The binder covers a surface of a DUF1456 family protein formed by two helical stretches, a short loop and the C-terminal tail, where acidic side chains lie among valines and phenylalanines.

Target sequence: MTNNEILRRIQHSLNLKNSQIIKAFEQADFAVAPNQVNDWLKADSDKSVSKMKDKELALFLNGFINLKRGKKDGEQPKPEQKLTNNMIFMKLRIALNMKAEDVLDVLEVVGISLSKYEIGAYFRKPNNKNYKACEDQMLCDFLNGVQFTNRPDSEEFIA

The starting design is a helical minibinder of 80 residues: RRFTREEFKENVGRLFLRALERAAARVAAEASSELTESEKQVIALAAEATGTSPSAARERYLSLLEVFQEQRNYLRALNQ

Computed backbone of the complex, before any changes:
Amino acid sequence: MTNNEILRRIQHSLNLKNSQIIKAFEQADFAVAPNQVNDWLKADSDKSVSKMKDKELALFLNGFINLKRGKKDGEQPKPEQKLTNNMIFMKLRIALNMKAEDVLDVLEVVGISLSKYEIGAYFRKPNNKNYKACEDQMLCDFLNGVQFTNRPDSEEFIA
Amino acid sequence: RRFTREEFKENVGRLFLRALERAAARVAAEASSELTESEKQVIALAAEATGTSPSAARERYLSLLEVFQEQRNYLRALNQ
Repeated sequence: MTNNEILRRIQHSLNLKNSQIIKAFEQADFAVAPNQVNDWLKADSDKSVSKMKDKELALFLNGFINLKRGKKDGEQPKPEQKLTNNMIFMKLRIALNMKAEDVLDVLEVVGISLSKYEIGAYFRKPNNKNYKACEDQMLCDFLNGVQFTNRPDSEEFIA
Repeated sequence: RRFTREEFKENVGRLFLRALERAAARVAAEASSELTESEKQVIALAAEATGTSPSAARERYLSLLEVFQEQRNYLRALNQ
């Protein structure tokens, strides 16, 4: 999954306007132009798409945390140069102020039943023996669950 | 990502019961009796799953929470 696709999925799941994406970057002390946001949100097949770097997605997520949770005084966290799905998952969990139970509830909406132990494996440090790498499908499932939790009257059911 | 209406109802049903168990434990621990944002979201999902109004789903949730609290009190008394 590209960073552009992850951003599009985040925008869709949380019903973010482009202006809210711009505001999130501002909360990370990084100014972006509206046309830059538009170019990131284009489909990967669009020849005019601007490839979003790991650092840029990390800046968005750090700013989104500040937007949702409040920005602390002092120096902001440095954006990661290499961004894993585990880091993305953790940043989203922090931004949405989710306890382990809240993450489990979101996944249950989309039919994924995990224990607290199993979900905790995604949030451990990479050198922990119980660390589990977050695959693209898990990140997508989490974002789908967030979408349905926010929009319980969604029309996305099969007959 | 799509799934059937029945799958959604089953998923929300498990979620609703888990929310009730946590709420009963929270109230028993003398934490706030106000609904948390998580509980409000579960109630909204239940309303959608059952085709009822949010207020009807809330009333059902609060009624069942009383039952769960009484069950917890009964079991606690038996263990004394």

Every structure here is computed, and every effect on binding is judged from those models rather than measured. Substitutions are always in the binder, and residues numbered above 100 belong to the target.

Problem: What happens if the starting design takes Phe8→Arg in helix 1 and Leu45→Lys in helix 2?

Solution: Predicted binding is weaker. Neither the start nor this candidate is placed reliably on the target, so the comparison is uncertain. Both substitutions put charge where there was a hydrophobic side chain, which may remove useful packing surface.

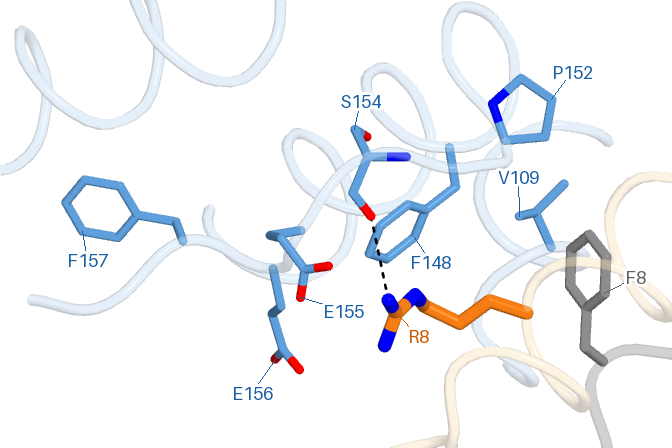
Phe8→Arg, with the old side chain gray, the new one orange and target residues, including Val109, Phe148 and Phe157, blue. Dashes in these pictures mark polar contacts in a single prediction; the discussion ignores those that don't recur across predictions.

Problem: How does Leu45→Lys fare when its partner is Arg18→Trp, in helix 1?

Solution: The calculation disfavors the pair. A flexible cation becomes a bulky ring and a leucine becomes charged, but with no dependable model of the complex, contacts cannot tell us which matters.

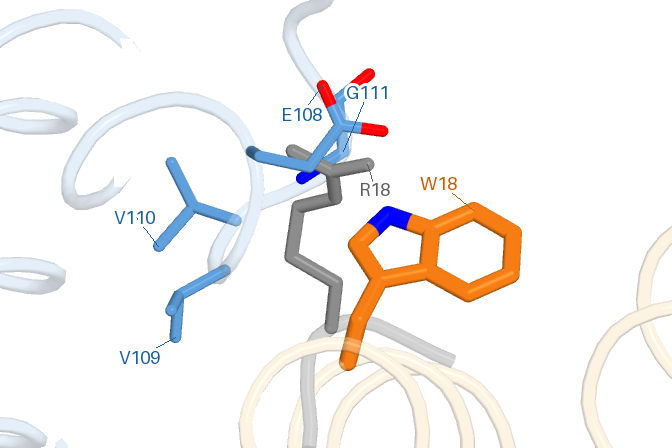
Arg18→Trp in superimposed binders, beside target Glu108, Val109 and Val110.

Problem: Suppose helix 1 receives two arginines, through Phe8→Arg and Asn11→Arg. What follows?

Solution: This candidate is predicted to weaken binding, and the start remains the best design so far. The binder's placement is still uncertain, though the result hints that adding positive charge is not enough for an acidic target.

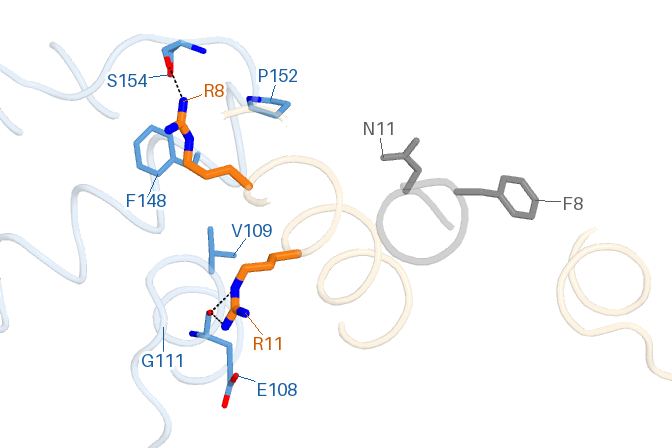
Asn11→Arg and Phe8→Arg in an overlay, with target Glu108, Val109 and Phe148.

Problem: What do you expect from Ala31→Gly in a loop and Ser55→Glu in helix 3?

Solution: Predicted binding is much stronger, and both substitutions are carried forward. The complex is now modelled with confidence, yet neither new residue makes a consistent contact with the target. The effect may be indirect: glycine allows backbone turns that alanine resists, and glutamate generally suits a helix better than serine. Their contributions cannot be separated.

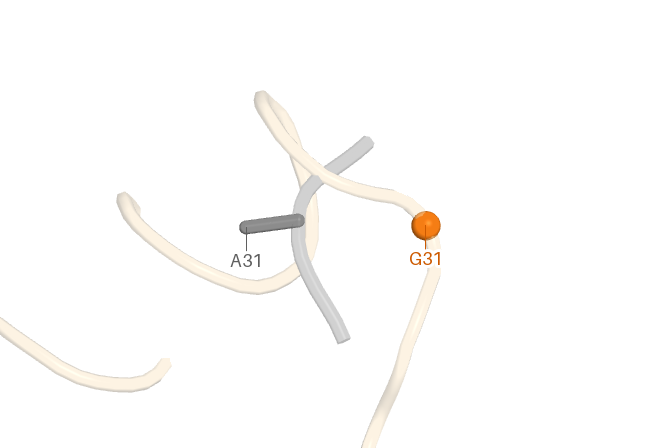
Ala31→Gly in superimposed binders, with no target residue near enough to show.

Problem: On that background, how do Phe3→Leu in the N-terminal loop and Glu48→Val in helix 2 perform?

Solution: The pair is favored by the calculation and becomes the best design so far. Leu3 keeps the contact with target Val110, gives up those with Phe148 and Phe157, and forms backbone hydrogen bonds with Phe157 and Ala159 instead of Ile158. Glu48 lay against target Pro152 and Asp153, whereas valine touches only the proline. Removing a carboxylate beside an aspartate plausibly relieves repulsion, although either substitution could supply the gain.

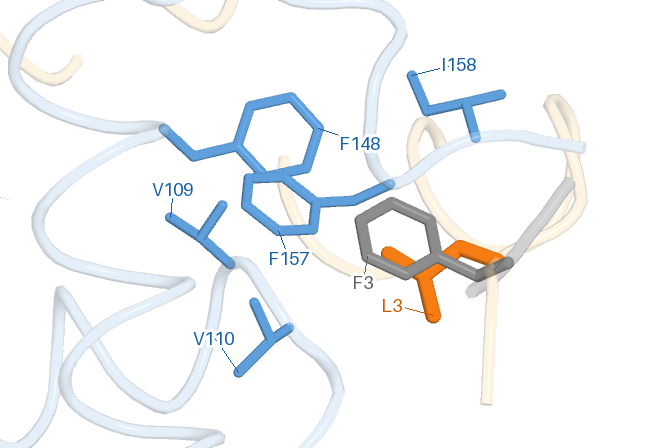
Phe3→Leu among target Val110, Phe148, Phe157 and Ile158.

Problem: What is the effect of Arg2→Met in the N-terminal loop together with Arg14→Ala in helix 1?

Solution: Binding is predicted to weaken. Met2 still rests on the target's tail but lacks arginine's hydrogen bonds to the backbone of Glu156 and Ile158. Ala14 only grazes Glu108, with which Arg14 formed a salt bridge. New packing by helix 2 on Phe148 and Pro152 apparently fails to repay these polar losses.

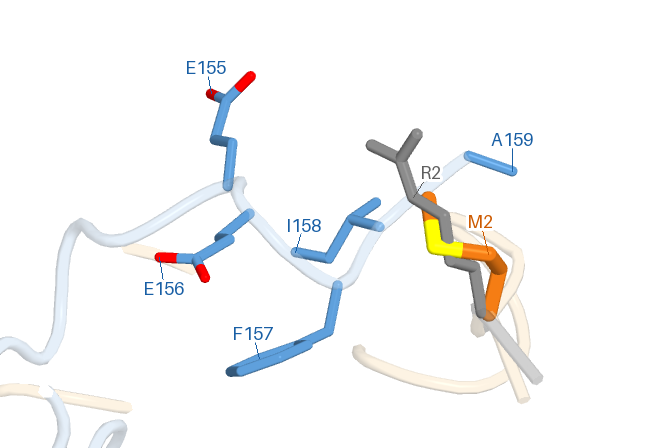
Arg2→Met alongside target Glu156, Phe157, Ile158 and Ala159.

Problem: Arg5→Lys and Leu15→Met both sit in helix 1, and each preserves its chemical class. What is the result?

Solution: Predicted binding is far weaker. Arg5 formed a salt bridge with target Glu155 and leaned on Ile158, while the shorter lysine merely brushes Ile158 and Ala159. Met15 spreads from Asp105 onto Glu108 and Val109. The lost bridge or an altered fit at position 15 could be responsible.

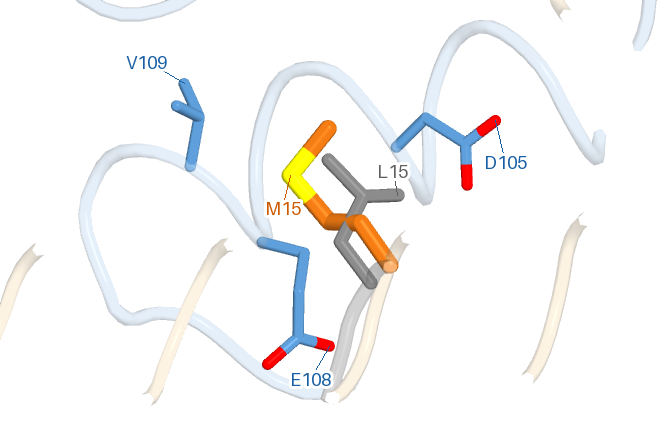
Leu15→Met facing target Asp105, Glu108 and Val109.

Problem: What does Gln41→Asn, in helix 2, do by itself?

Solution: Predicted binding is essentially unchanged, and glutamine stays. Both amides lie against target Thr149, so this contact seems to tolerate a side chain one methylene shorter.

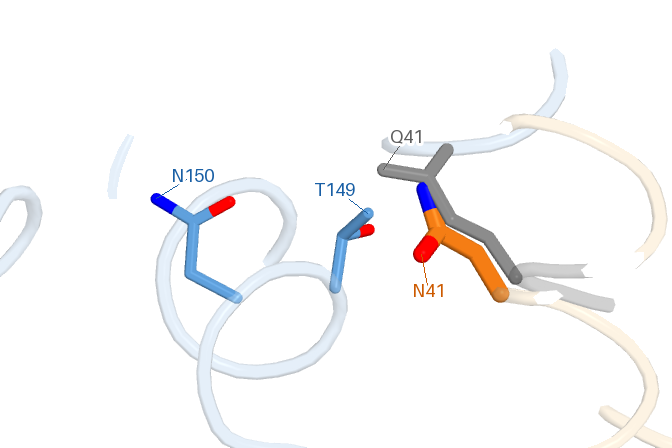
Gln41→Asn near target Thr149 and Asn150.

Problem: How would you rank a candidate with Arg5→Tyr in helix 1 and Val48→Arg in helix 2?

Solution: It is predicted to strengthen binding, and both substitutions are kept. Tyr5 settles on target Phe157, giving up arginine's contact with Ile158 and its salt bridge to Glu155. Arg48 takes over that bridge, retains the packing on Pro152 and donates a hydrogen bond to the backbone of Phe148. The two may complement each other, one pairing aromatic rings while the other meets the acid, but neither is tested alone.

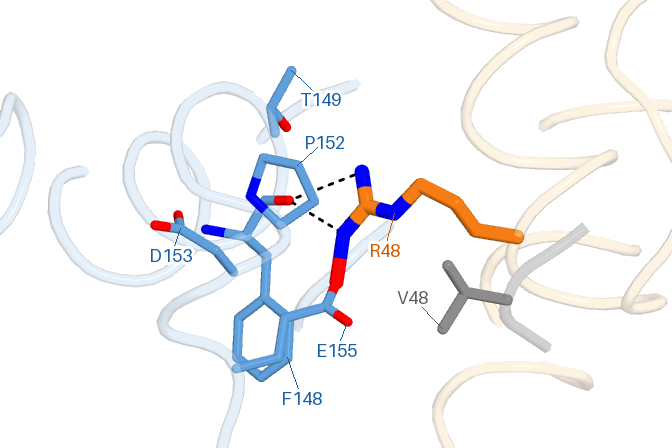
Val48→Arg with target Phe148, Pro152 and Glu155.

Problem: What comes of Asn11→Arg and Leu15→Tyr, a turn apart on helix 1?

Solution: The calculation strongly disfavors them. In the best design so far, Asn11 touches target Val109 and hydrogen-bonds to its backbone, while Leu15 rests on Asp105. The candidate has no reliable placement, so its contacts are unknown. Two larger side chains may keep the helix from seating.

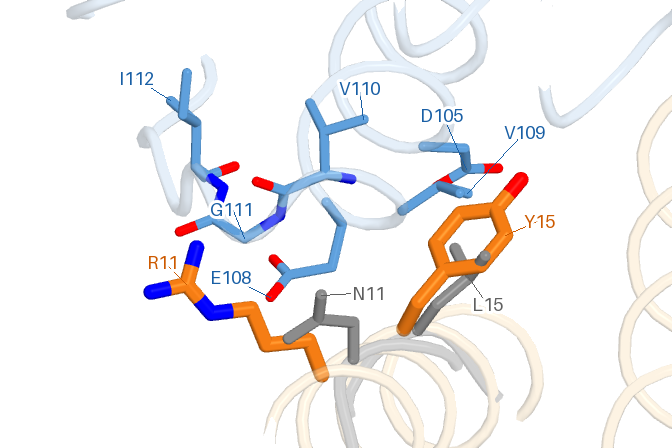
Asn11→Arg and Leu15→Tyr overlaid on the earlier complex, near target Asp105, Glu108 and Val109.

Problem: Consider Thr4→Phe in the N-terminal loop with Arg18→Lys in helix 1. Which way does the prediction go?

Solution: Computed binding is much weaker. Arg18 formed salt bridges with both Asp105 and Glu108 of the target, but lysine, lacking the broad guanidinium group, keeps only Glu108. Phe4 trades threonine's contact with Ile158 for Phe148 and Phe157, while binder Leu3 loses Val110 and Phe148. The new ring may displace its neighbor, so either substitution could be costly.

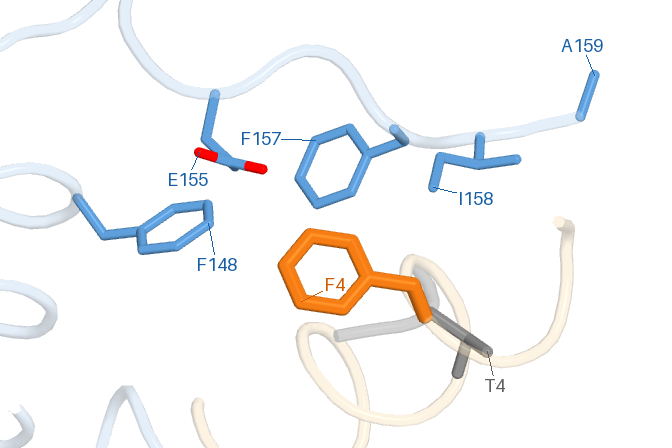
Thr4→Phe beside target Phe148, Phe157 and Ile158.

Problem: And if helix 1 carries Tyr5→Trp and Arg14→Ile?

Solution: Predicted binding weakens sharply. The ring at position 5 moves from target Phe157 to Ile158, and Ile14 touches Glu108 without being able to pair with its charge. Binder Phe8 and Leu45 both lose Val109. Arg48 gains contacts along the tail, but these seem a poor exchange for the salt bridge and hydrophobic packing.

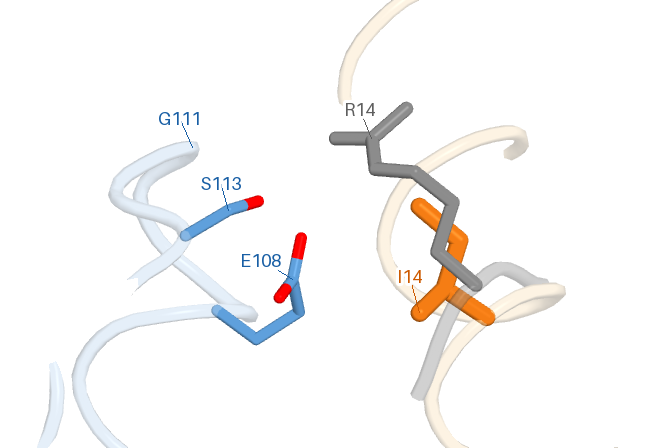
Arg14→Ile opposite target Glu108, Gly111 and Ser113.

Problem: What if Asn11→Arg comes with a smaller neighbor on helix 1, Leu15→Val?

Solution: This candidate is heavily disfavored by the calculation. Arg11 makes a salt bridge with target Glu108, touches Gly111 and hydrogen-bonds to Ser113, but abandons asparagine's hold on Val109. Val15 contacts Asp105 and Glu108, and the binder's N-terminal loop loses some packing. The Val109 backbone bond may be worth more than its replacements, though valine's poor helix propensity could also contribute.

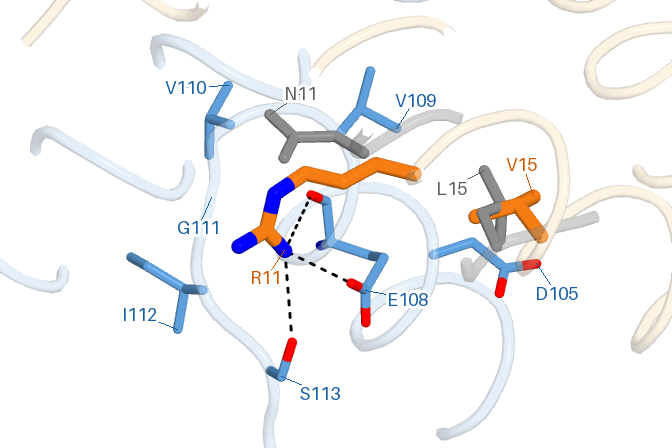
Asn11→Arg and Leu15→Val with target Asp105, Glu108, Val109 and Ser113.

Problem: How does the same helix respond to Asn11→Arg with Leu15→Phe?

Solution: Again, predicted binding is far weaker. The model cannot settle on a position for the binder, so nothing can be said about what replaces the contacts with Val109 and Asp105. Every candidate containing Arg11 is disfavored, which casts suspicion on it, but it always comes with a second substitution.

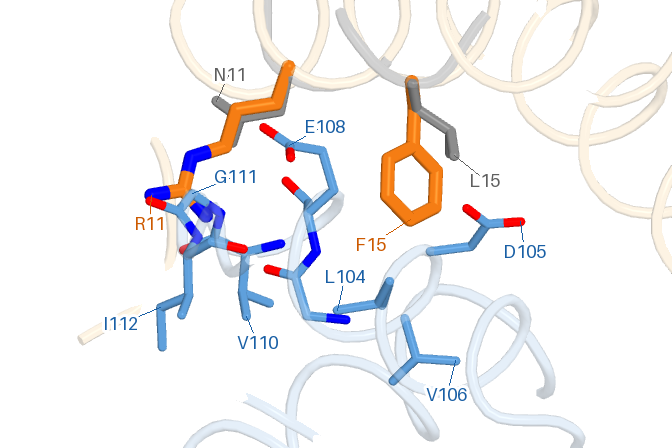
Asn11→Arg and Leu15→Phe overlaid on the earlier complex, by target Leu104, Asp105 and Glu108.

Problem: What follows from trimming two leucines, with Leu3→Val in the loop and Leu15→Ala in helix 1?

Solution: The pair is predicted to weaken binding greatly. Val3 keeps target Val110 and the backbone bond to Ile158, but touches Phe157 in place of Phe148. Ala15 still meets Asp105. These modest shifts do not explain so large an effect, although smaller side chains may fill the interface less completely.

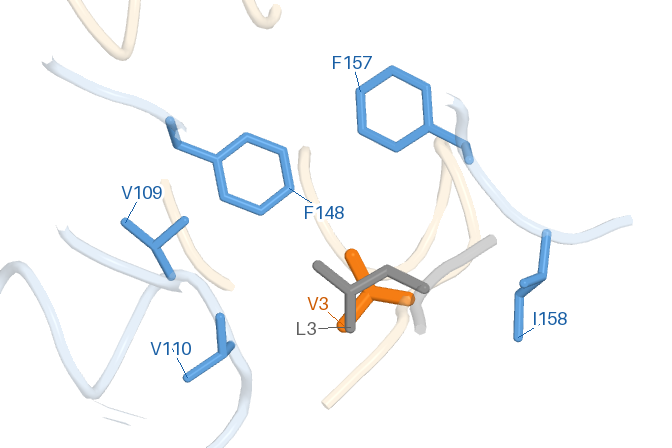
Leu3→Val amid target Val110, Phe148 and Phe157.

Problem: Where does Arg76→Ala, in helix 3, leave the design?

Solution: The calculation rates it about the same, and it is not adopted. Neither arginine nor alanine has a lasting contact with the target, consistent with a position outside the interface.

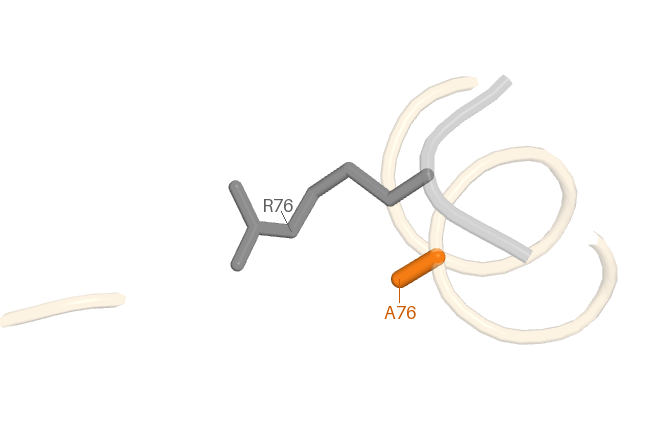
Arg76→Ala, with no target residue within drawing range.

Problem: What would you predict for Leu3→Phe, the starting loop residue, combined with Arg14→Lys in helix 1?

Solution: Predicted binding is weaker. Phe3 keeps leucine's contacts and adds target Phe157. Lys14 lies against Glu108 without forming arginine's salt bridge, and binder Leu45 loses Val109. Those losses may outweigh both the added packing and a new bridge from binder Arg1 to Asp141.

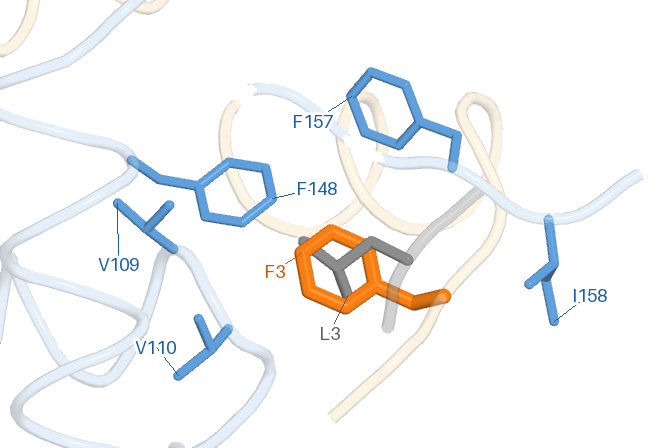
Leu3→Phe next to target Val110, Phe148, Phe157 and Ile158.

Problem: How does Gln41→Lys, alone in helix 2, compare?

Solution: Predicted binding is stronger, and the substitution is kept. Lysine rests on target Thr149 as glutamine did, and binder Leu45 now reaches that threonine too. Since asparagine made no difference here, lysine's longer aliphatic stem or its positive charge near an acidic surface may be what helps, though no salt bridge appears.

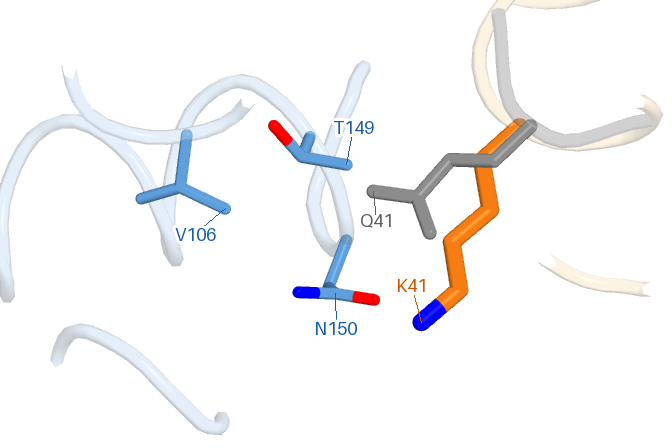
Gln41→Lys near target Val106, Thr149 and Asn150.

This last candidate is the best of the series: RRLTYEEFKENVGRLFLRALERAAARVAAEGSSELTESEKKVIALAARATGTSPEAARERYLSLLEVFQEQRNYLRALNQ

It differs from the start at Leu3, Tyr5, Gly31, Lys41, Arg48 and Glu55. Its interface is modelled with confidence, and its predicted binding is far stronger than that of the start.

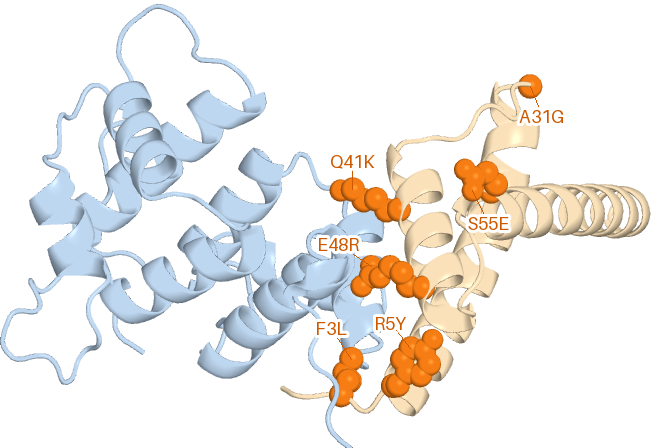
The final complex, with the target pale blue, the binder pale orange and side chains that differ from the start as orange spheres.

So what does this target want from a binder? The predictions favor hydrophobic packing flanked by well-placed positive charges. Binder Leu3, Tyr5, Phe8 and Leu45 together cover target Val109, Val110, Phe148 and Phe157, while the backbone of Leu3 pairs with Ile158. Along helix 1, the favored arrangement has a compact asparagine at 11 bonding to the Val109 backbone, a leucine at 15 against Asp105, and arginines at 14, 18 and 22 engaging the acidic pair Asp105 and Glu108. On helix 2, it has Ser38 bonding to Asp102, lysine at 41 on Thr149 and arginine at 48 reaching Glu155. Gly31 and Glu55 are favored as a pair, apparently through an indirect effect.

The calculations disfavor candidates that replace Arg14 or Arg18, even with lysine, put arginine at 11, or exchange Leu15 for another side chain. With less certainty, they also disfavor charge at 8 or 45. All of these warnings come from paired substitutions, so they apply most firmly to the combinations tried.